# Fitting a nanobody to a Chryseobacterium antirepressor domain

How does a binder grip a surface where lysines lie among aromatic and aliphatic side chains? It has to cover the greasy groups without stranding charges away from water. That is the problem posed by this site on an antirepressor C-terminal domain-containing protein from Chryseobacterium.

Target: MDNKKQKNFFLVNEEDCINYVYTIKQAAEKIDPRNLDDMTLYHFMRVKGMIYKNGFPHKELMKEGYLISKKNNPGDYTTLITPKGLRYVKDIWCKSPDNWLEG

Starting nanobody: QVQLVESGGGLAKPGGSLRLSCVATGTIIDFPFGGWYRQAPGKDRELVAEINYNGFIEYADSVKGRFTISRDDAKNAVYLQMSDLKSEDTAVYYCNIDDMSADGDDADVYDYWGQGTRVTVSS

Structure prediction before any mutation:
Amino acid sequence: MDNKKQKNFFLVNEEDCINYVYTIKQAAEKIDPRNLDDMTLYHFMRVKGMIYKNGFPHKELMKEGYLISKKNNPGDYTTLITPKGLRYVKDIWCKSPDNWLEG
Amino acid sequence: QVQLVESGGGLAKPGGSLRLSCVATGTIIDFPFGGWYRQAPGKDRELVAEINYNGFIEYADSVKGRFTISRDDAKNAVYLQMSDLKSEDTAVYYCNIDDMSADGDDADVYDYWGQGTRVTVSS
């Protein structure tokens, strides 16, 4: 079966070049599909200080090029993860203890 | 209180150029988005160009290759270089700058808008 239905979300950068990025759901599938879904990764990223409660990225994660916030409409923003961000989040996920939620 | 100061509009001939500037004054903590919208008589306001914090840019199809958006984070400023102007570009152009305010785990993003600057392209 062809897996082309699972596609990266693409953005145009300031030079009008296409770059690929991941939604949180796509990132979860790439990092650990057996143990991560979009809600679990979302909560993990909140606990690790990568995103705010509403999902908006922390400035440092945007500054480092790990996360992007895409404005769809006023008041409607989507958090996206860059390839660099995917490696960063995956590394932290893989190094985190099983009780990461309990603190 | 945030105020947006727009400049650079005016009259141009077809094929000409204009550079719009928008500078935010007051307190802006984080500046995740900047952009330009326009509204021609009898039409809805439409996105012209938007640039996010990371430098990713979106253009309306009608202006791709002719307009260039840029930002200066130190000045809380957004610029629109308009080249190869056409009569269809005649509109009031509105600057939009977003600010992000965070309190602990909560974040809100607020849209600020300029009063508009008129661009007229006529032969």

Every structure and outcome here is computed rather than measured. Numbering runs sequentially along each chain, not by an antibody scheme. Each mutant is built on and compared with the reference, the best design so far.

## N52V+N54S+A107G

Q: Binder Asn52 grazes target Ile68 and Ser69, and binder Asn54 hydrogen-bonds to target Met62's backbone. Binder Ala107 contacts target Tyr52 and Asn54. Is N52V+N54S+A107G positive, negative or null for affinity?

A: Negative, by prediction. No reliable pose emerges, so contacts cannot explain why. The starting design stays.

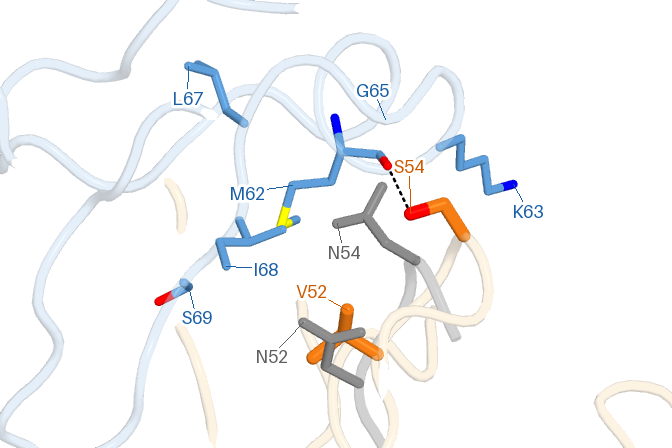
N54S and N52V near target Met62, Ile68 and Ser69, with old side chains gray, new ones orange and target residues blue. Throughout, dashed lines are the polar contacts of just the one model drawn; only those that persist from model to model count as bonds in the text.

## F56L+G104D+D105I

Q: Binder Phe56 rests on target Ile68, binder Gly104 brushes target Tyr52, and binder Asp105 engages target Arg46 and Lys53. Does F56L+G104D+D105I make a better or worse binder?

A: A worse one, as modelled, and it is dropped. Losing the Arg46 salt bridge may matter, but the pose is too uncertain to tell.

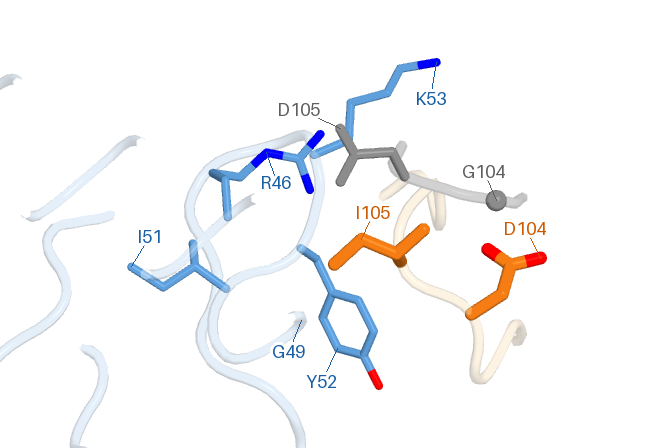
D105I and G104D near target Arg46, Tyr52 and Lys53.

## G55I+F56Y+D111N

Q: In CDR2, Gly55 has no steady partner and Phe56 meets target Ile68. In CDR3, Asp111 contacts target Lys71, Pro74 and Tyr77. Would G55I+F56Y+D111N help or hurt?

A: It is predicted to help, and becomes the reference. In a shifted pose, Ile55 lies against target Met62 and Lys63 and pairs backbones with Val12. Tyr56 adds target Phe9 and a hydrogen bond to Ser69's backbone, while Asn111 keeps only Pro74. Broader CDR2 contact probably contributes, though no swap is isolated.

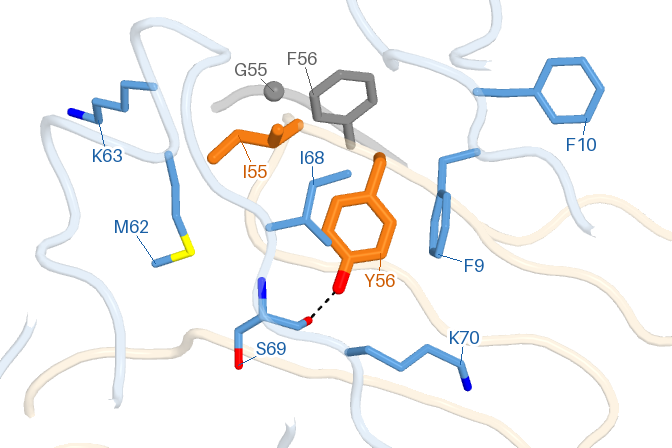
F56Y and G55I near target Phe9, Met62, Lys63 and Ile68.

## N54Q+N96T+D105S

Q: Binder Asn54 skims target Val12 and Asn13, binder Asn96 hydrogen-bonds to target Lys71, and binder Asp105 pairs with target Arg46. Is N54Q+N96T+D105S worth ordering over the reference?

A: No, predicted binding drops. Gln54 stays peripheral, Thr96 loses the hydrogen bond, and Ser105 loses the salt bridge. Binder Glu50 also releases Lys71, so poorer pairing of the target's positive charges is a likely cause.

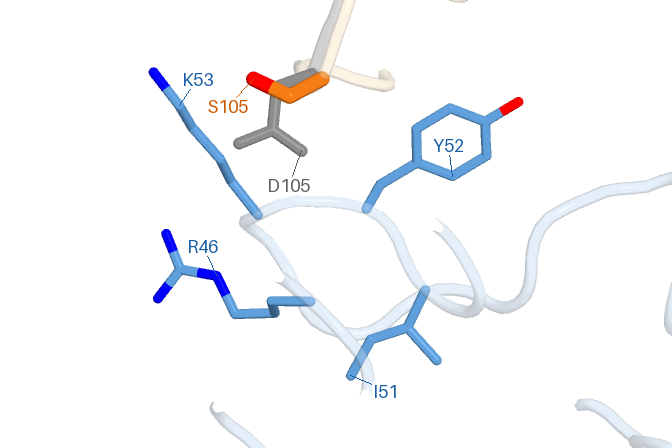
D105S near target Arg46 and Lys53.

## A107W

Q: CDR3's Ala107 sits on target Tyr52, its backbone hydrogen-bonded to target Asn54. Consider A107W: does it raise, lower or preserve binding?

A: It lowers predicted binding, so alanine stays. Tryptophan touches more, including target Phe56, but binder Pro32 loses that ring and binder Ile57 loses a backbone bond to target Phe10. The bulk may unsettle the wider fit.

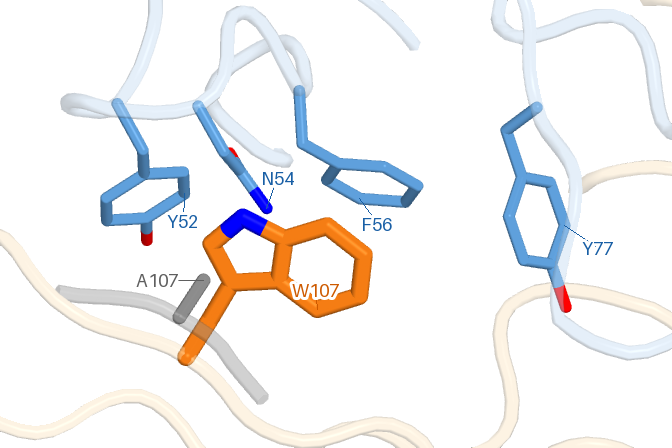
A107W near target Tyr52, Asn54 and Phe56.

## F33I

Q: CDR1's Phe33 nestles among target Phe56, Ser69, Lys71 and Tyr77. Does F33I rate as positive, negative or null?

A: Positive for computed affinity, and it is carried forward. Ile33 keeps only the two aromatic partners, while binder Asn52 and Tyr53 gain packing on target Met62 and Lys63, respectively. A smaller side chain may let CDR2 settle closer.

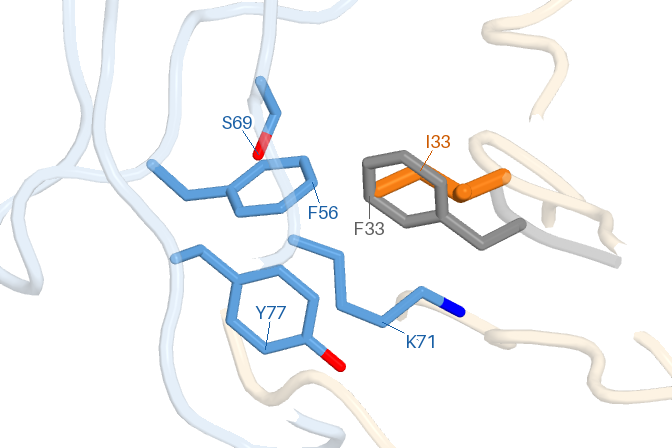
F33I among target Phe56, Ser69, Lys71 and Tyr77.

## N52S+Y53F+A107L

Q: Binder Asn52 contacts target Met62 and Ser69; binder Tyr53 lies along target Lys59, Met62 and Lys63; binder Ala107 meets target Tyr52 and Asn54. Is N52S+Y53F+A107L a better or worse binder?

A: Neither; it is predicted to be comparable, and the reference stands. Ser52 loses a hydrogen bond, Phe53 keeps the same partners, and Leu107 trades target Asn54 for Phe56. Gains and losses may cancel.

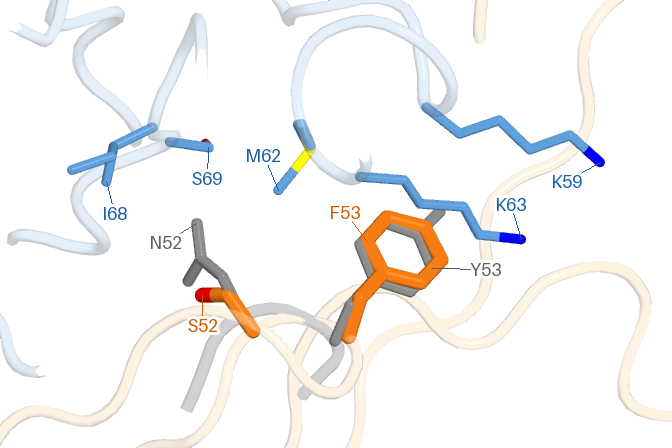
Y53F and N52S near target Lys59, Met62, Lys63 and Ser69.

## Y56I

Q: Binder Tyr56 leans on target Phe9 and Ile68. Would Y56I help or hurt the interaction?

A: Help, the prediction says, making this the reference. Ile56 keeps both partners and adds target Ile18 and Gly65, while binder Tyr59 pairs backbones with target Asn8. A compact, branched side chain seems to suit this greasy patch.

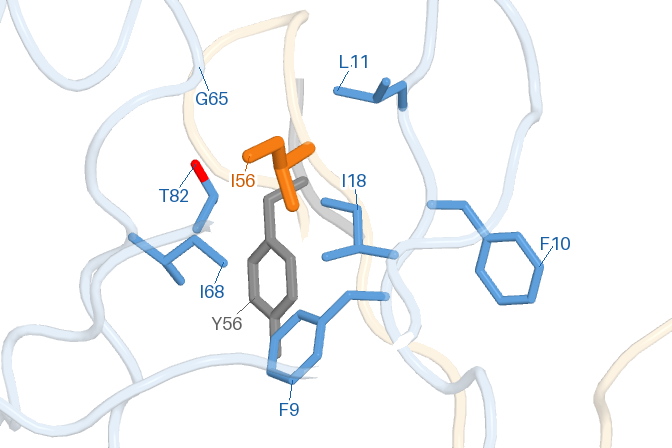
Y56I among target Phe9, Ile18, Gly65 and Ile68.

## A107P

Q: Binder Ala107 still touches target Tyr52 and Asn54. Does A107P raise, lower or preserve binding?

A: It preserves modelled binding and is not adopted. Proline keeps both the packing and the backbone hydrogen bond, suggesting that its small ring fits without adding much.

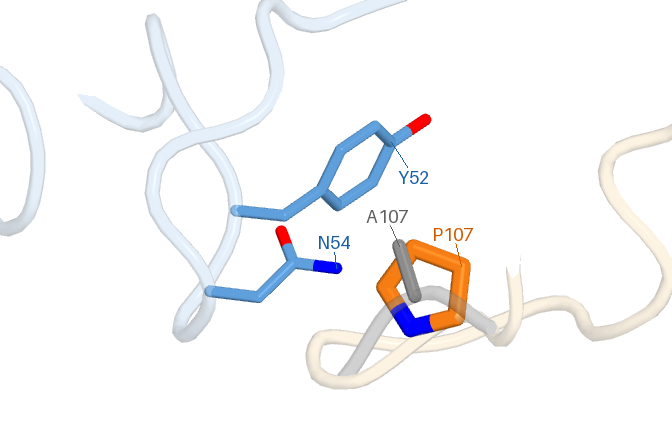
A107P beside target Tyr52 and Asn54.

## Y53F+N54T+V109I

Q: Binder Tyr53 covers target Lys59, Met62 and Lys63; binder Asn54 grazes target Val12; binder Val109 meets target Phe56 and Tyr77. If I order Y53F+N54T+V109I, should I expect better or worse binding?

A: Better; predicted binding improves, and all three swaps are kept. Phe53 and Ile109 retain those partners, Thr54 brushes target Lys63, and binder Asp30 moves its salt bridge from target Lys59 to Lys63. Snugger hydrophobic packing is plausible, but the credit cannot be divided.

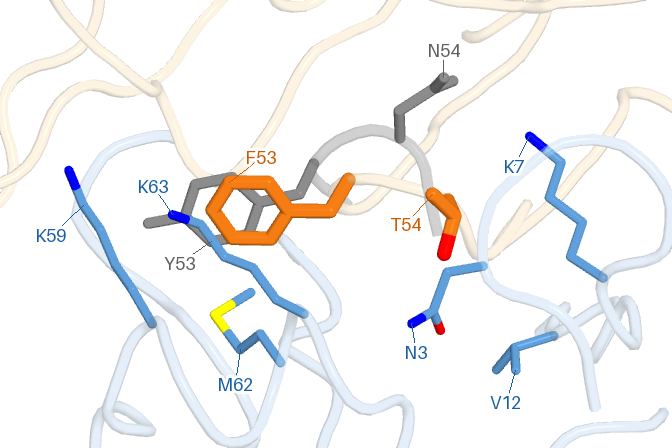
Y53F and N54T near target Val12, Lys59, Met62 and Lys63.

## P32G+N52V+I56F

Q: Binder Pro32 rests on target Phe56 and Met62; binder Asn52 touches target Met62 and Ile68 and hydrogen-bonds to Ser69's backbone; binder Ile56 now meets target Leu11. Is P32G+N52V+I56F positive, negative or null?

A: Strongly negative for predicted affinity, so it is discarded. Gly32 loses contact and Val52 cannot make the side-chain hydrogen bond. These losses may outweigh the new phenylalanine's reach to target Gly65, Ile68 and Thr82, or the ring itself may fit poorly.

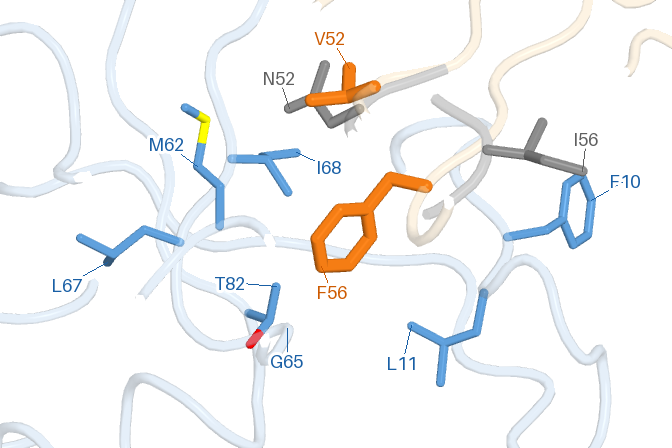
I56F and N52V near target Leu11, Met62, Ile68 and Thr82.

## I28E

Q: CDR1's Ile28 has no lasting target contact. Does I28E make the binder better or worse?

A: Neither, as computed, and the reference is unchanged. Glutamate finds no partner either, and its charge presumably stays in water.

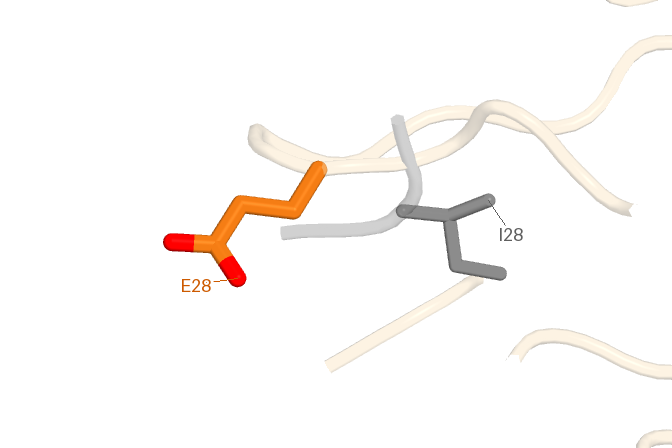
I28E, with no target residue close enough to draw.

## F53S+I55G+I57T

Q: Binder Phe53 covers target Lys59, Met62 and Lys63. Binder Ile55 and Ile57 share target Ile68, with Ile55 also on target Gly65. Would F53S+I55G+I57T help or hurt?

A: It hurts predicted binding badly and is set aside. The pose shifts, Ser53 only skims Lys59, and Gly55 and Thr57 hold nothing steadily. Stripping so much nonpolar surface probably undoes CDR2's grip.

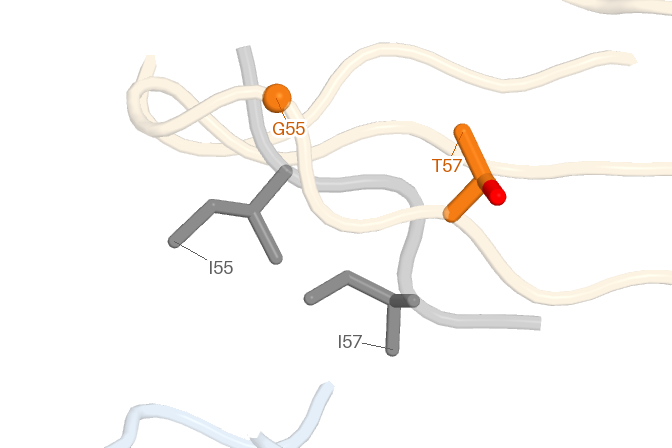
I55G and I57T, with the old binder laid onto the new pose and no target residue close enough to draw.

## P32V+T54N+I57T

Q: Binder Pro32 touches target Phe56 and Met62, binder Thr54 brushes target Lys63, and binder Ile57 meets target Ile68. Is P32V+T54N+I57T a better order than the reference?

A: Expected binding is about the same, so the reference stays. Val32 keeps target Phe56, binder Asn54 pairs backbones with target Val12, and Thr57 contacts target Phe9 and Ile68. Threonine thus seems tolerable there when binder Phe53 and Ile55 remain.

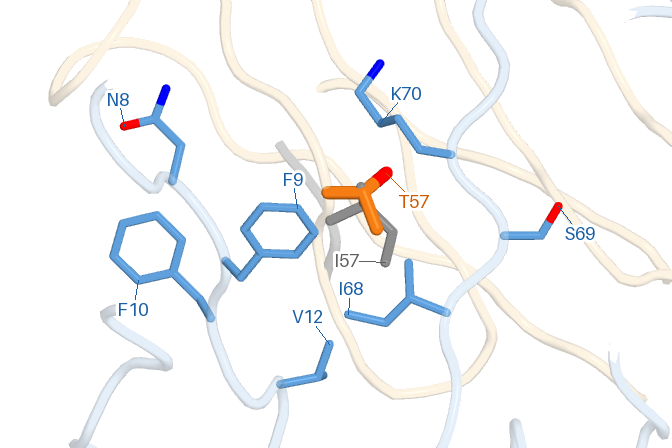
I57T near target Phe9 and Ile68.

## I55R

Q: Binder Ile55 sits against target Gly65 and Ile68. Consider I55R: does binding rise, fall or hold?

A: Predicted binding falls sharply, so isoleucine stays. The pose shifts and arginine finds no steady partner. A long, charged side chain probably pays too much to leave water for this nonpolar spot.

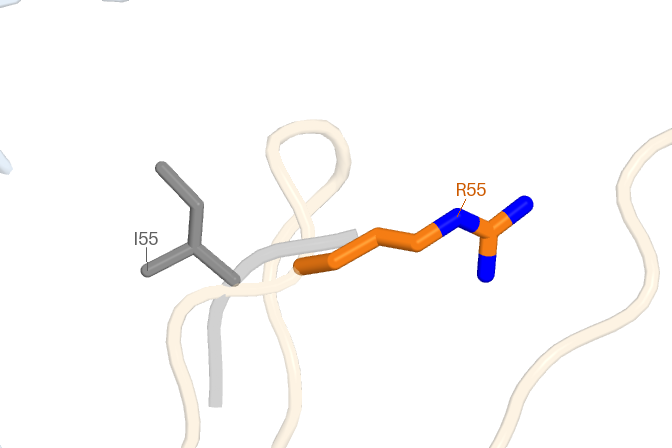
I55R, with the old binder laid onto the new pose and no target residue near enough to show.

## I33H

Q: Binder Ile33 contacts target Phe56 and Tyr77. Is I33H positive, negative or null for affinity?

A: Strongly negative in the prediction, and it is not kept. His33 retains both partners, adds target Lys71 and hydrogen-bonds to target Ser69's backbone, yet binder Pro32 loses target Met62. Like the earlier phenylalanine, a ring may crowd this spot, and burying a polar one could cost more.

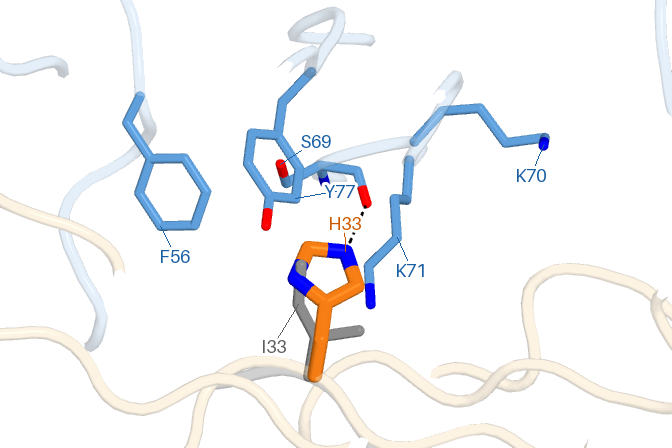
I33H among target Phe56, Ser69, Lys71 and Tyr77.

## What this target wants

The best design combines F33I+Y53F+N54T+G55I+F56I+V109I+D111N. It is predicted to bind far better than the start, with a confidently modelled interface.

Final nanobody: QVQLVESGGGLAKPGGSLRLSCVATGTIIDFPIGGWYRQAPGKDRELVAEINFTIIIEYADSVKGRFTISRDDAKNAVYLQMSDLKSEDTAVYYCNIDDMSADGDDADIYNYWGQGTRVTVSS

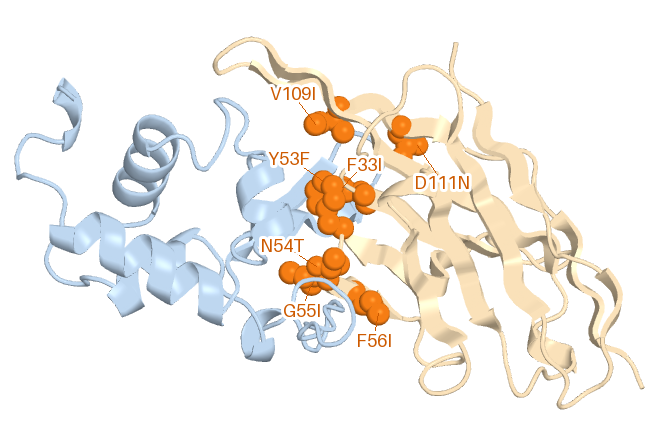
The final complex, with the target pale blue, the binder pale orange and side chains that differ from the start as orange spheres.

The predictions favor compact hydrophobic side chains at the center. Binder Ile33 and Ile109 cover target Phe56 and Tyr77, while binder Ile55, Ile56 and Ile57 together cover target Leu11, Gly65 and Ile68. Single swaps support isoleucine at 33, 55 and 56 most directly. An aromatic ring at binder position 53 lies along the target helix bearing Lys59, Met62 and Lys63.

They also favor keeping polar partners around that core: binder Asp105 for target Arg46, binder Asn96 for target Lys71, and binder Asn52 for target Ser69's backbone, though this evidence comes from combined swaps. Binder Glu58 and Asp98, never varied, form salt bridges with target Lys70 and Lys71, respectively.

On the binder, the predictions argue against phenylalanine or histidine at 33, arginine at 55, tryptophan at 107, and trimming several CDR2 hydrophobes at once. A side chain that touches more of the target can still leave the whole design worse off.